Client: One phenylalanine on the target has side chains from two binder helices gathered around it. The target is a pyridoxamine 5'-phosphate oxidase family protein from Maritalea porphyrae, and the binder is a 67-residue minibinder.

Target sequence: MIKPIKKKLLNWMLSGYKSRKRAGFQNTAEQALASAKRQIARSRYAFIVTNSDNEAAPDARLVEPIFDDQSFTFWVGTSPSSRKVKQVHANPQVTLAFSSTKDNSNLIVKATASIVDDVATRAKKWKPYWRLFFPEGPKADDYILIKLDAVELEVLDFSQNVVPEPFGLIPQKLIRVGNKWEMAR

Starting design: NDEDDRREIRELFRQMREAMIIIQTSDDRDRIAEARREFQRALERYAEVSGGSDAGEVALMFSVLYS

Predicted structure:
């Protein structure tokens, strides 16, 4: 009695896997990159992970990144007094993390951070509602930018069939090479 | 009414900003604890003056921009 029910469930699970395979799991750099950009566009916030000094665990907190699709660059407006700015000065290697329970997706971005304080760039990236939080506006020194240049992506996205075999146990990695993104193991 | 409210809201944001700067930069636990109380007090007053509809978003944005 129990064997027929368990066999039927197993066959149903295998049929679902085969159907997903025939629908064309996303295994190309272009498809994984499109998923990464989609995940970024659908998220207002991401966690940024910065390195602590004294062998402590890395710190993480929420940020509101501004994404430049063409350069795969992120911009983060922040106070110069923040711990993330201090930690970026000491170690520019950072990680951005995006996830969606709704889409069963996640994106990990490894990036090199730099602090940008020139007035023209700060004014260009300014959001008007930030004046409540930075009352002297985009040209004053109480607001600064962190620029994040992405170098590596790890992509998993069940909603877009970016599910490398087997069943997404190994996320799809992309590495920046010049102006292009290439598949990596 | 409106001018008095706008002036008070600007002062409350100044207080919250100054508290966040202390929380992020001080090594003194008593100073940090006092700044947290000052932030909470200013946020509660902001909720009263503004009708409370966006106080949670204000607190979130201070964390996003200052942490």
């Amino acid at each position: 009695m129990i064997k027929p029910i368990k066999k039927k469930l197993l066959n149903w699970m295998l049929s679902g896997y085969k159907s997903r395979k025939r629908a064309g799991f996303q295994n190309t750099a272009e498809q994984a990159l499109a998923s990464a950009k989609r995940q970024i566009a659908r998220s207002r916030y991401a966690f940024i992970v910065t390195n602590s000094d004294n062998e402590a665990a890395p710190d993480a907190r929420l940020v509101e990144p501004i994404f430049d699709d063409q350069s795969f660059t992120f911009w983060v407006g922040t106070s110069p007094s923040s711990r993330k700015v201090k930690q970026v000065h000491a170690n520019p290697q950072v990680t951005l993390a995006f996830s969606s329970t709704k889409d069963n997706s996640n994106l990990i971005v490894k990036a090199t951070a730099s602090i940008v304080d020139d007035v023209a760039t700060r004014a260009k990236k300014w959001k008007p509602y930030w004046r409540l939080f930075f009352p002297e506006g985009p040209k004053a020194d109480d607001y600064i930018l962190i620029k994040l240049d992405a170098v590596e992506l790890e992509v998993l996205d069940f909603s877009q069939n970016v599910v490398p075999e087997p069943f997404g146990l190994i996320p799809q990695k992309l590495i920046r090479v010049g102006n292009k993104w290439e598949m990596a193991r | 009414n409106d001018e008095d409210d706008r002036r008070e809201i600007r002062e409350l944001f100044r207080q919250m900003r100054e508290a966040m700067i202390i929380i992020q930069t001080s090594d003194d636990r008593d100073r940090i604890a006092e700044a947290r109380r000052e932030f909470q007090r200013a946020l509660e007053r902001y909720a009263e003056v503004s009708g409370g509809s966006d106080a949670g978003e204000v607190a979130l944005m201070f964390s996003v921009l200052y942490s």

How do they meet?

Consultant: Every structure and effect on binding here comes from computational prediction, not measurement. That phenylalanine is target F133, touched by binder F13 from helix 1 and by M61, F62, L65 and Y66 from helix 3. Nearby, binder L60 and V64 lie against target Y45, and binder E57 forms a salt bridge with target R44.

Client: Would the L65T variant hurt the binder's grip on the target?

Consultant: Yes, predicted binding weakens sharply. Binder L65 nestles among target W130, F133 and F134, while its backbone hydrogen-bonds to T78 and S79. With threonine, no reliable pose emerges. A shorter, more polar side chain probably fills that aromatic pocket poorly. The starting sequence remains the working design.

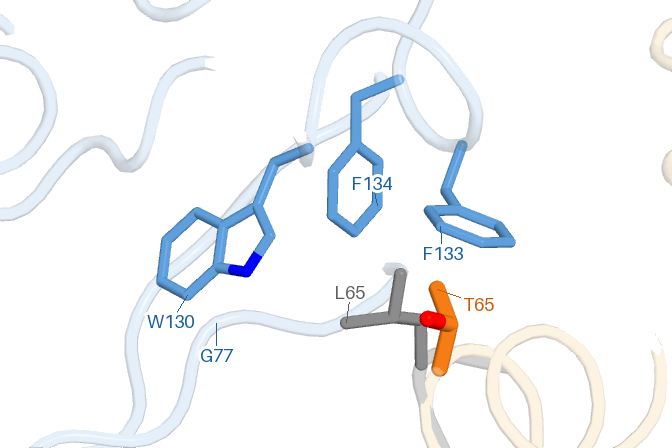
L65T beside target W130, F133 and F134, with the old side chain gray, the new one orange and target residues blue. Only one of the repeated predictions is pictured each time, with dashes for its possible hydrogen bonds; the text follows the consensus of the predictions, so the two can differ.

Client: Evaluate the effect of R17E, L60Y and L65K together on affinity.

Consultant: Predicted affinity falls steeply, so none is kept. Originally, binder R17 touches target P135, L60 meets target Y45, and L65 fills the aromatic pocket. The variant cannot be placed with confidence. Burying a charged lysine is a plausible cause, but the other mutations may contribute.

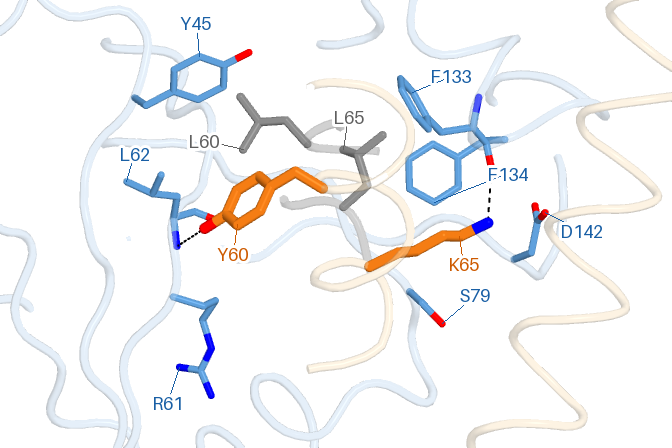
L65K and L60Y, with target Y45, L62, F133 and F134.

Client: Would you expect S63D with S67T to destabilise the complex?

Consultant: No, the complex is predicted to be stabilised, and this becomes the working design. Binder position 63 has no lasting target contact as either residue. At the binder's end, S67 rests on target R61 and shares a backbone hydrogen bond with R83, whereas T67 only grazes target R61, S82, R83 and K84. These contacts don't explain the gain.

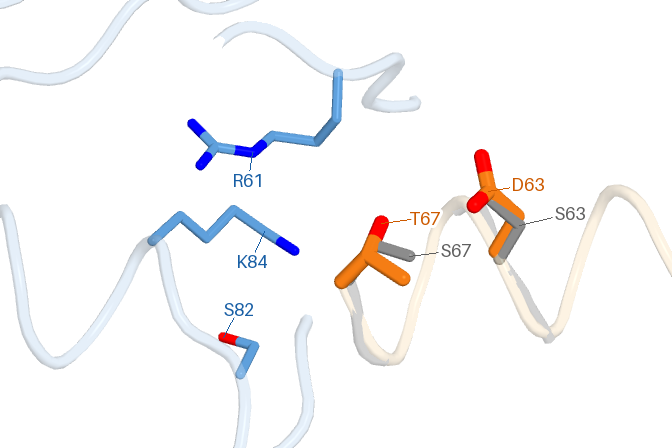
S67T and S63D, with target R61, S82 and K84.

Client: Would combining R17K, L60P and L65S hurt the grip?

Consultant: Yes, modelled binding is far weaker, and the working design stands. The old side chains meet target P135, Y45 and the aromatic pocket respectively, while the variant has no dependable placement. Proline may disrupt helix 3, and serine may leave the pocket underfilled, though their effects cannot be separated.

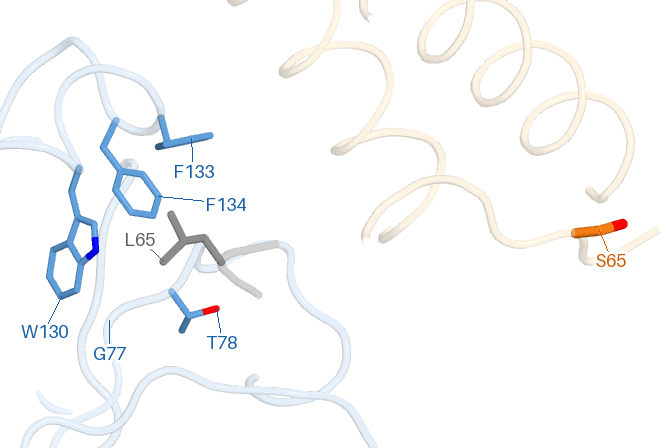
L65S laid onto the earlier design's pose, with target W130, F133 and F134.

Client: How do F13L and F62I together affect affinity?

Consultant: Computed affinity drops greatly, so both phenylalanines stay. Binder F13 touches target L132 and F133, but leucine reaches only L132. Binder position 62 still meets F133 as isoleucine. Elsewhere, binder R17 gains contact with F133, and binder Q24 loses target S82. The broad rings probably enclose F133 better, though neither mutation is tested alone.

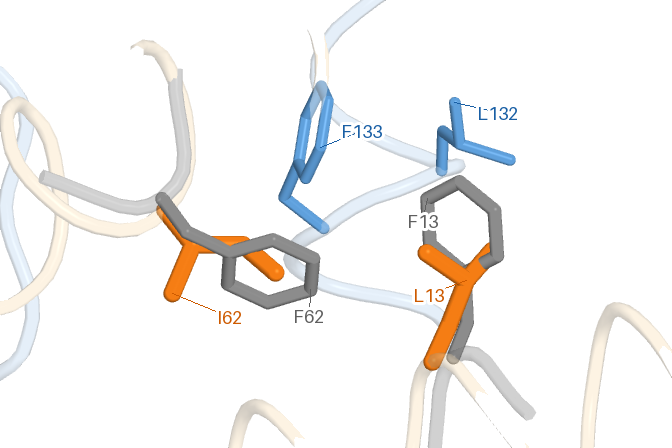
F13L and F62I, with target L132 and F133.

Client: Would you expect R17I to destabilise the complex?

Consultant: No, it is predicted to stabilise it, and I17 joins the working design. On helix 1, arginine touches target P135, while isoleucine touches both P135 and F133. Its branched hydrocarbon seems to suit this nonpolar patch better than a long, charged side chain.

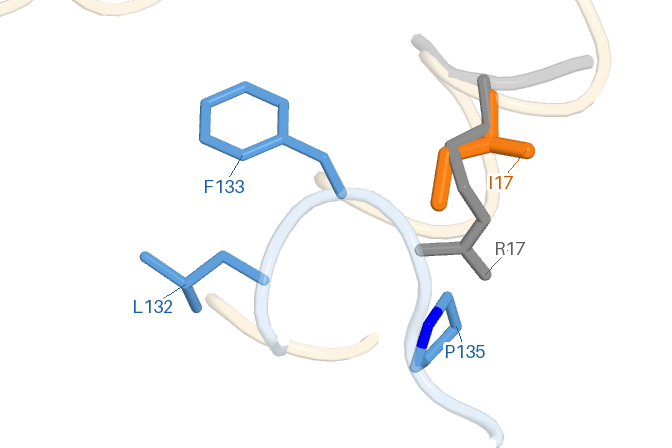
R17I, with target L132, F133 and P135.

Client: Would M61E loosen the binder's hold?

Consultant: No, predicted binding holds about steady, and methionine stays. In the working design, binder M61 lies against target F133. Glutamate keeps that contact and adds target Y129, but brings its negative charge near target E64. Added packing and repulsion may roughly cancel in this setting.

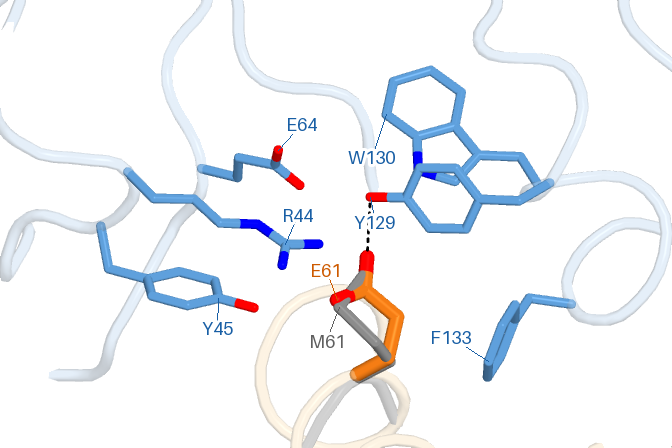
M61E, with target Y45, E64, Y129 and F133.

Client: Evaluate M61F with Y66M for affinity.

Consultant: Expected affinity decreases markedly, and both are dropped. Binder M61 touches target F133, while Y66 lies against target S79 and F134 and hydrogen-bonds to the backbone of F133. The variant yields no trustworthy pose. Methionine lacks tyrosine's ring and hydroxyl, which could matter, as could the added bulk at 61.

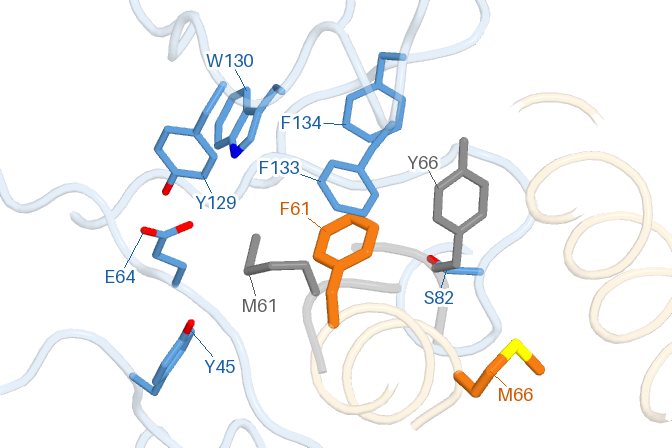
M61F and Y66M laid onto the earlier design's pose, with target Y45, Y129, F133 and F134.

Client: Would F62V, V64N and Y66S together destabilise the complex?

Consultant: Yes, severely in the prediction, so none carries forward. Binder F62 meets target F133, and Y66 meets target S79 and F134. Binder V64 sits against target Y45, L62 and V63, with a backbone hydrogen bond to K84. No convincing arrangement emerges for the variant, perhaps because it removes two rings and puts a polar amide on a nonpolar patch.

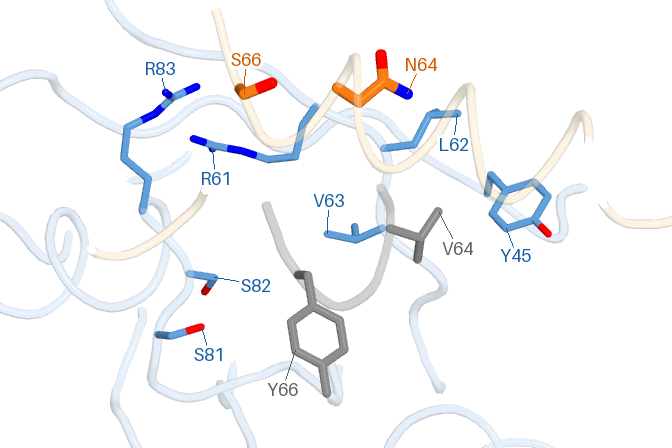
V64N and Y66S laid onto the earlier design's pose, with target Y45, L62, V63 and S81.

Client: Would T67R hurt the grip?

Consultant: No, binding is expected to hold steady, and threonine stays. In the current working design, binder T67 makes backbone-to-backbone hydrogen bonds with target R83 and K84. Arginine preserves them and adds contact with target R61, to no evident benefit. Either side chain seems able to support those backbone bonds.

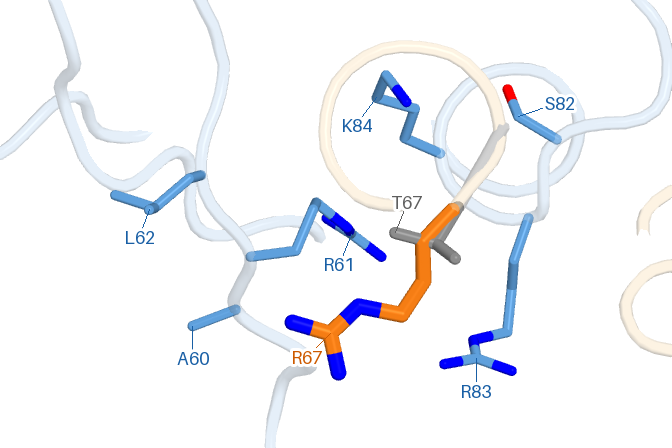
T67R, with target R61, R83 and K84.

Client: What does I17L do to affinity?

Consultant: Predicted affinity decreases greatly, so isoleucine stays. Leucine retains target P135 but loses F133, and binder I21 also loses its contact with target S81. The two side chains are equally large and similarly greasy, so shape probably decides: isoleucine, branching nearer the backbone, reaches F133 here where leucine does not.

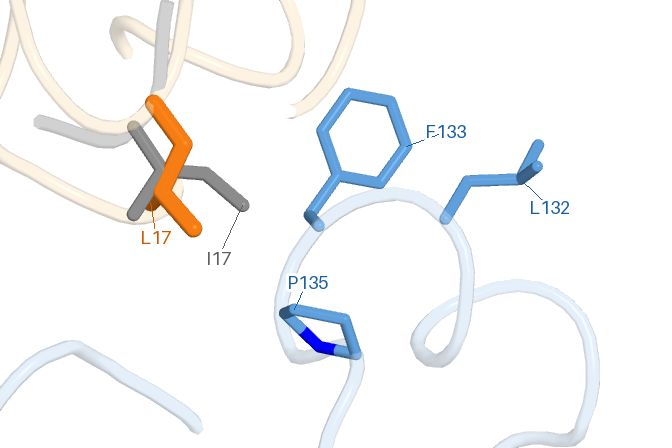
I17L, with target L132, F133 and P135.

Client: Would you expect L60I to destabilise the complex?

Consultant: No, modelled stability stays about the same, and leucine is retained. Binder L60 rests against target Y45, which isoleucine merely brushes. Close packing at this spot on helix 3 appears dispensable, at least for so conservative a swap.

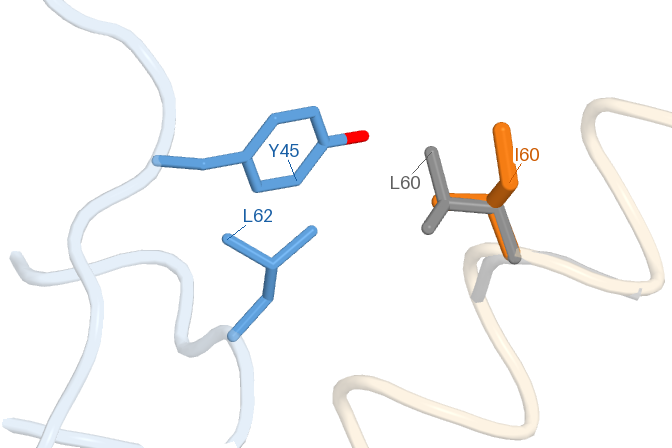
L60I, with target Y45 and L62.

Client: Would F13M with Y66E hurt the binder's grip?

Consultant: Yes, predicted binding is much weaker, so neither is kept. Binder F13 covers target L132 and F133, while binder Y66 meets target S79 and F134 and hydrogen-bonds to the backbone of F133. The variant has no reliable placement. Losing both rings and setting a charge beside target F134 may be to blame, but the two mutations cannot be judged separately.

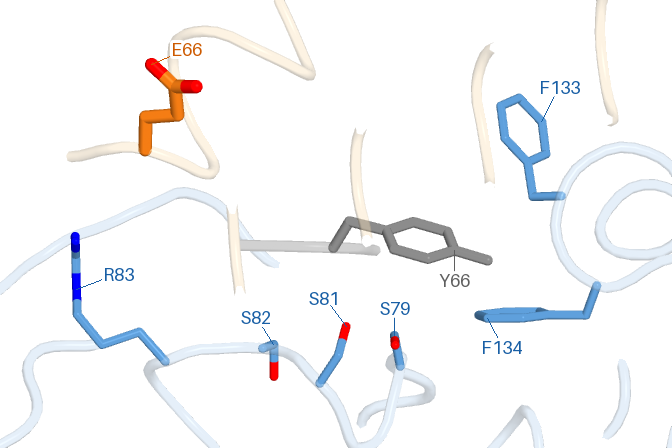
Y66E laid onto the earlier design's pose, with target S79, F133 and F134.

Client: Evaluate the effect of I21S on affinity.

Consultant: Modelled affinity decreases, so I21 stays. This helix 1 isoleucine leans on target S81, while serine hardly reaches it. The smaller side chain may give up useful packing, or support the helix less well.

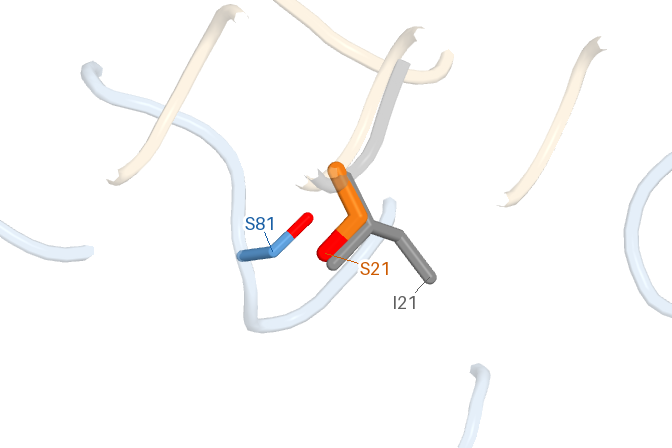
I21S, with target S81.

Client: Would you expect I23K, Q24N and M61L together to destabilise the complex?

Consultant: No, predicted stability increases, and all three enter the working design. Binder position 23 has no persistent target contact before or after. Binder Q24 only skims target S81, S82 and R83, whereas N24 sits against S81, hydrogen-bonds to it and makes a backbone hydrogen bond to target K86. Binder L61 keeps methionine's contact with target F133 and adds Y45 and Y129. Meanwhile, binder I21 and T25 lose contact with target S81. Both the new hydrogen bonds and the wider packing could help, but no single mutation can take the credit.

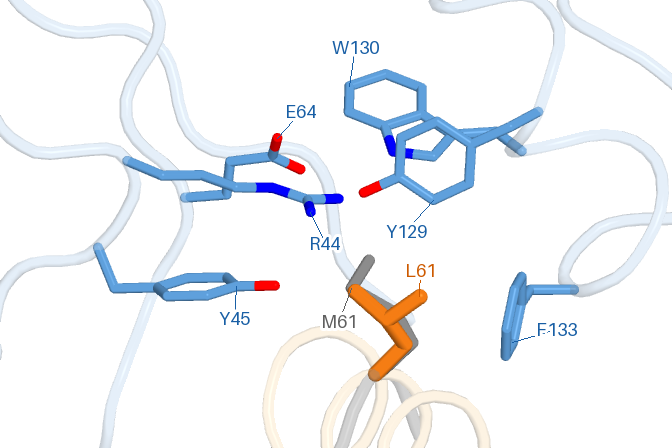
M61L, with target Y45, Y129 and F133.

Client: Would L61E weaken the hold on the target?

Consultant: Yes, predicted binding weakens greatly, so leucine stays. Glutamate keeps target Y129 and F133 but loses Y45 and sits near the like charge of target E64. The pose shifts, and binder E57 loses its salt bridge with target R44. Glutamate makes little difference when replacing methionine in the earlier design, so repulsion alone is an incomplete explanation. Here it probably displaces a better-fitting residue, and the altered helix 1 may also matter.

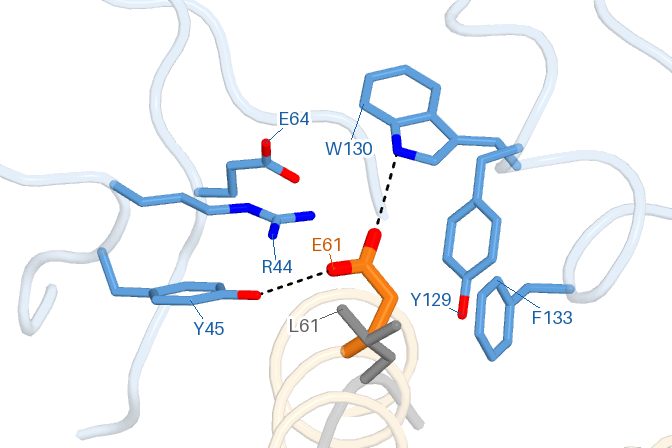
L61E, with target R44, Y45, E64, Y129 and F133.

Client: How does L61F with V64I affect affinity?

Consultant: Computed affinity decreases, and neither is kept. Binder F61 still touches target Y45, Y129 and F133. Binder I64 preserves valine's contacts with target Y45, L62 and V63 and its backbone bond to K84. However, the salt bridge from binder E57 to target R44 disappears. Both replacements are larger, so crowding around Y45 is possible, though either could be responsible.

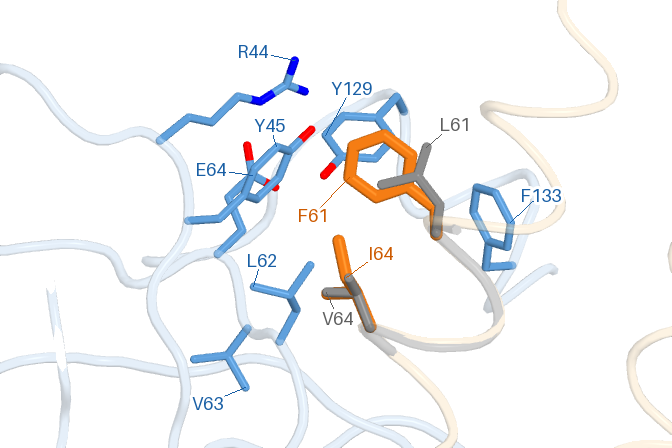
V64I and L61F, with target R44, Y45, L62, V63, Y129 and F133.

Client: Which design comes out best overall?

Consultant: The one carrying R17I, I23K, Q24N, M61L, S63D and S67T. It is predicted to bind far better than the start, with a confidently modelled interface.

Final design: NDEDDRREIRELFRQMIEAMIIKNTSDDRDRIAEARREFQRALERYAEVSGGSDAGEVALLFDVLYT

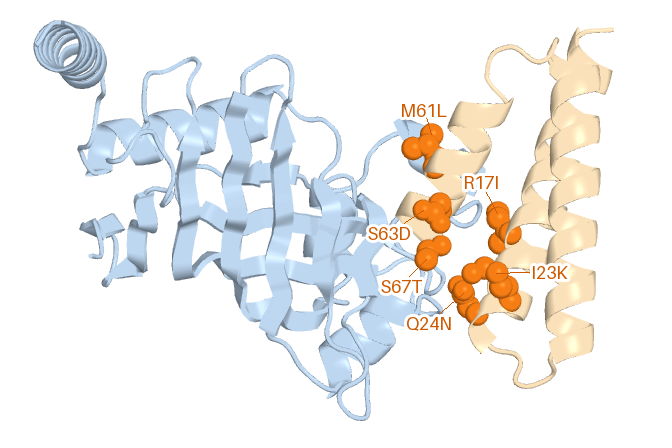
The whole final complex, with the target pale blue, the binder pale orange and side chains that differ from the start as orange spheres.

Client: What does this target want from a binder?

Consultant: The predictions favor a closely fitted nonpolar surface around target F133. On the binder, that means leucine at 65 for the aromatic pocket and isoleucine at 17 spanning target F133 and P135. Binder F13, F62 and Y66 also appear valuable, though that evidence comes from combined mutations. Beside target Y45, the favored binder residues are leucine at 61 and valine at 64, while position 60 accepts leucine or isoleucine.

Around that core, the best prediction has polar links: binder E57 to target R44, binder N24 to target S81 and K86, and the binder's terminal backbone to target T78, S79, R83 and K84. The predictions argue against polar or charged residues at binder position 65, stripping away the aromatic rings, serine at 21, glutamate in place of L61, and enlarging 61 and 64 together. At 17, even leucine is disfavored, so shape appears to count as much as hydrophobicity.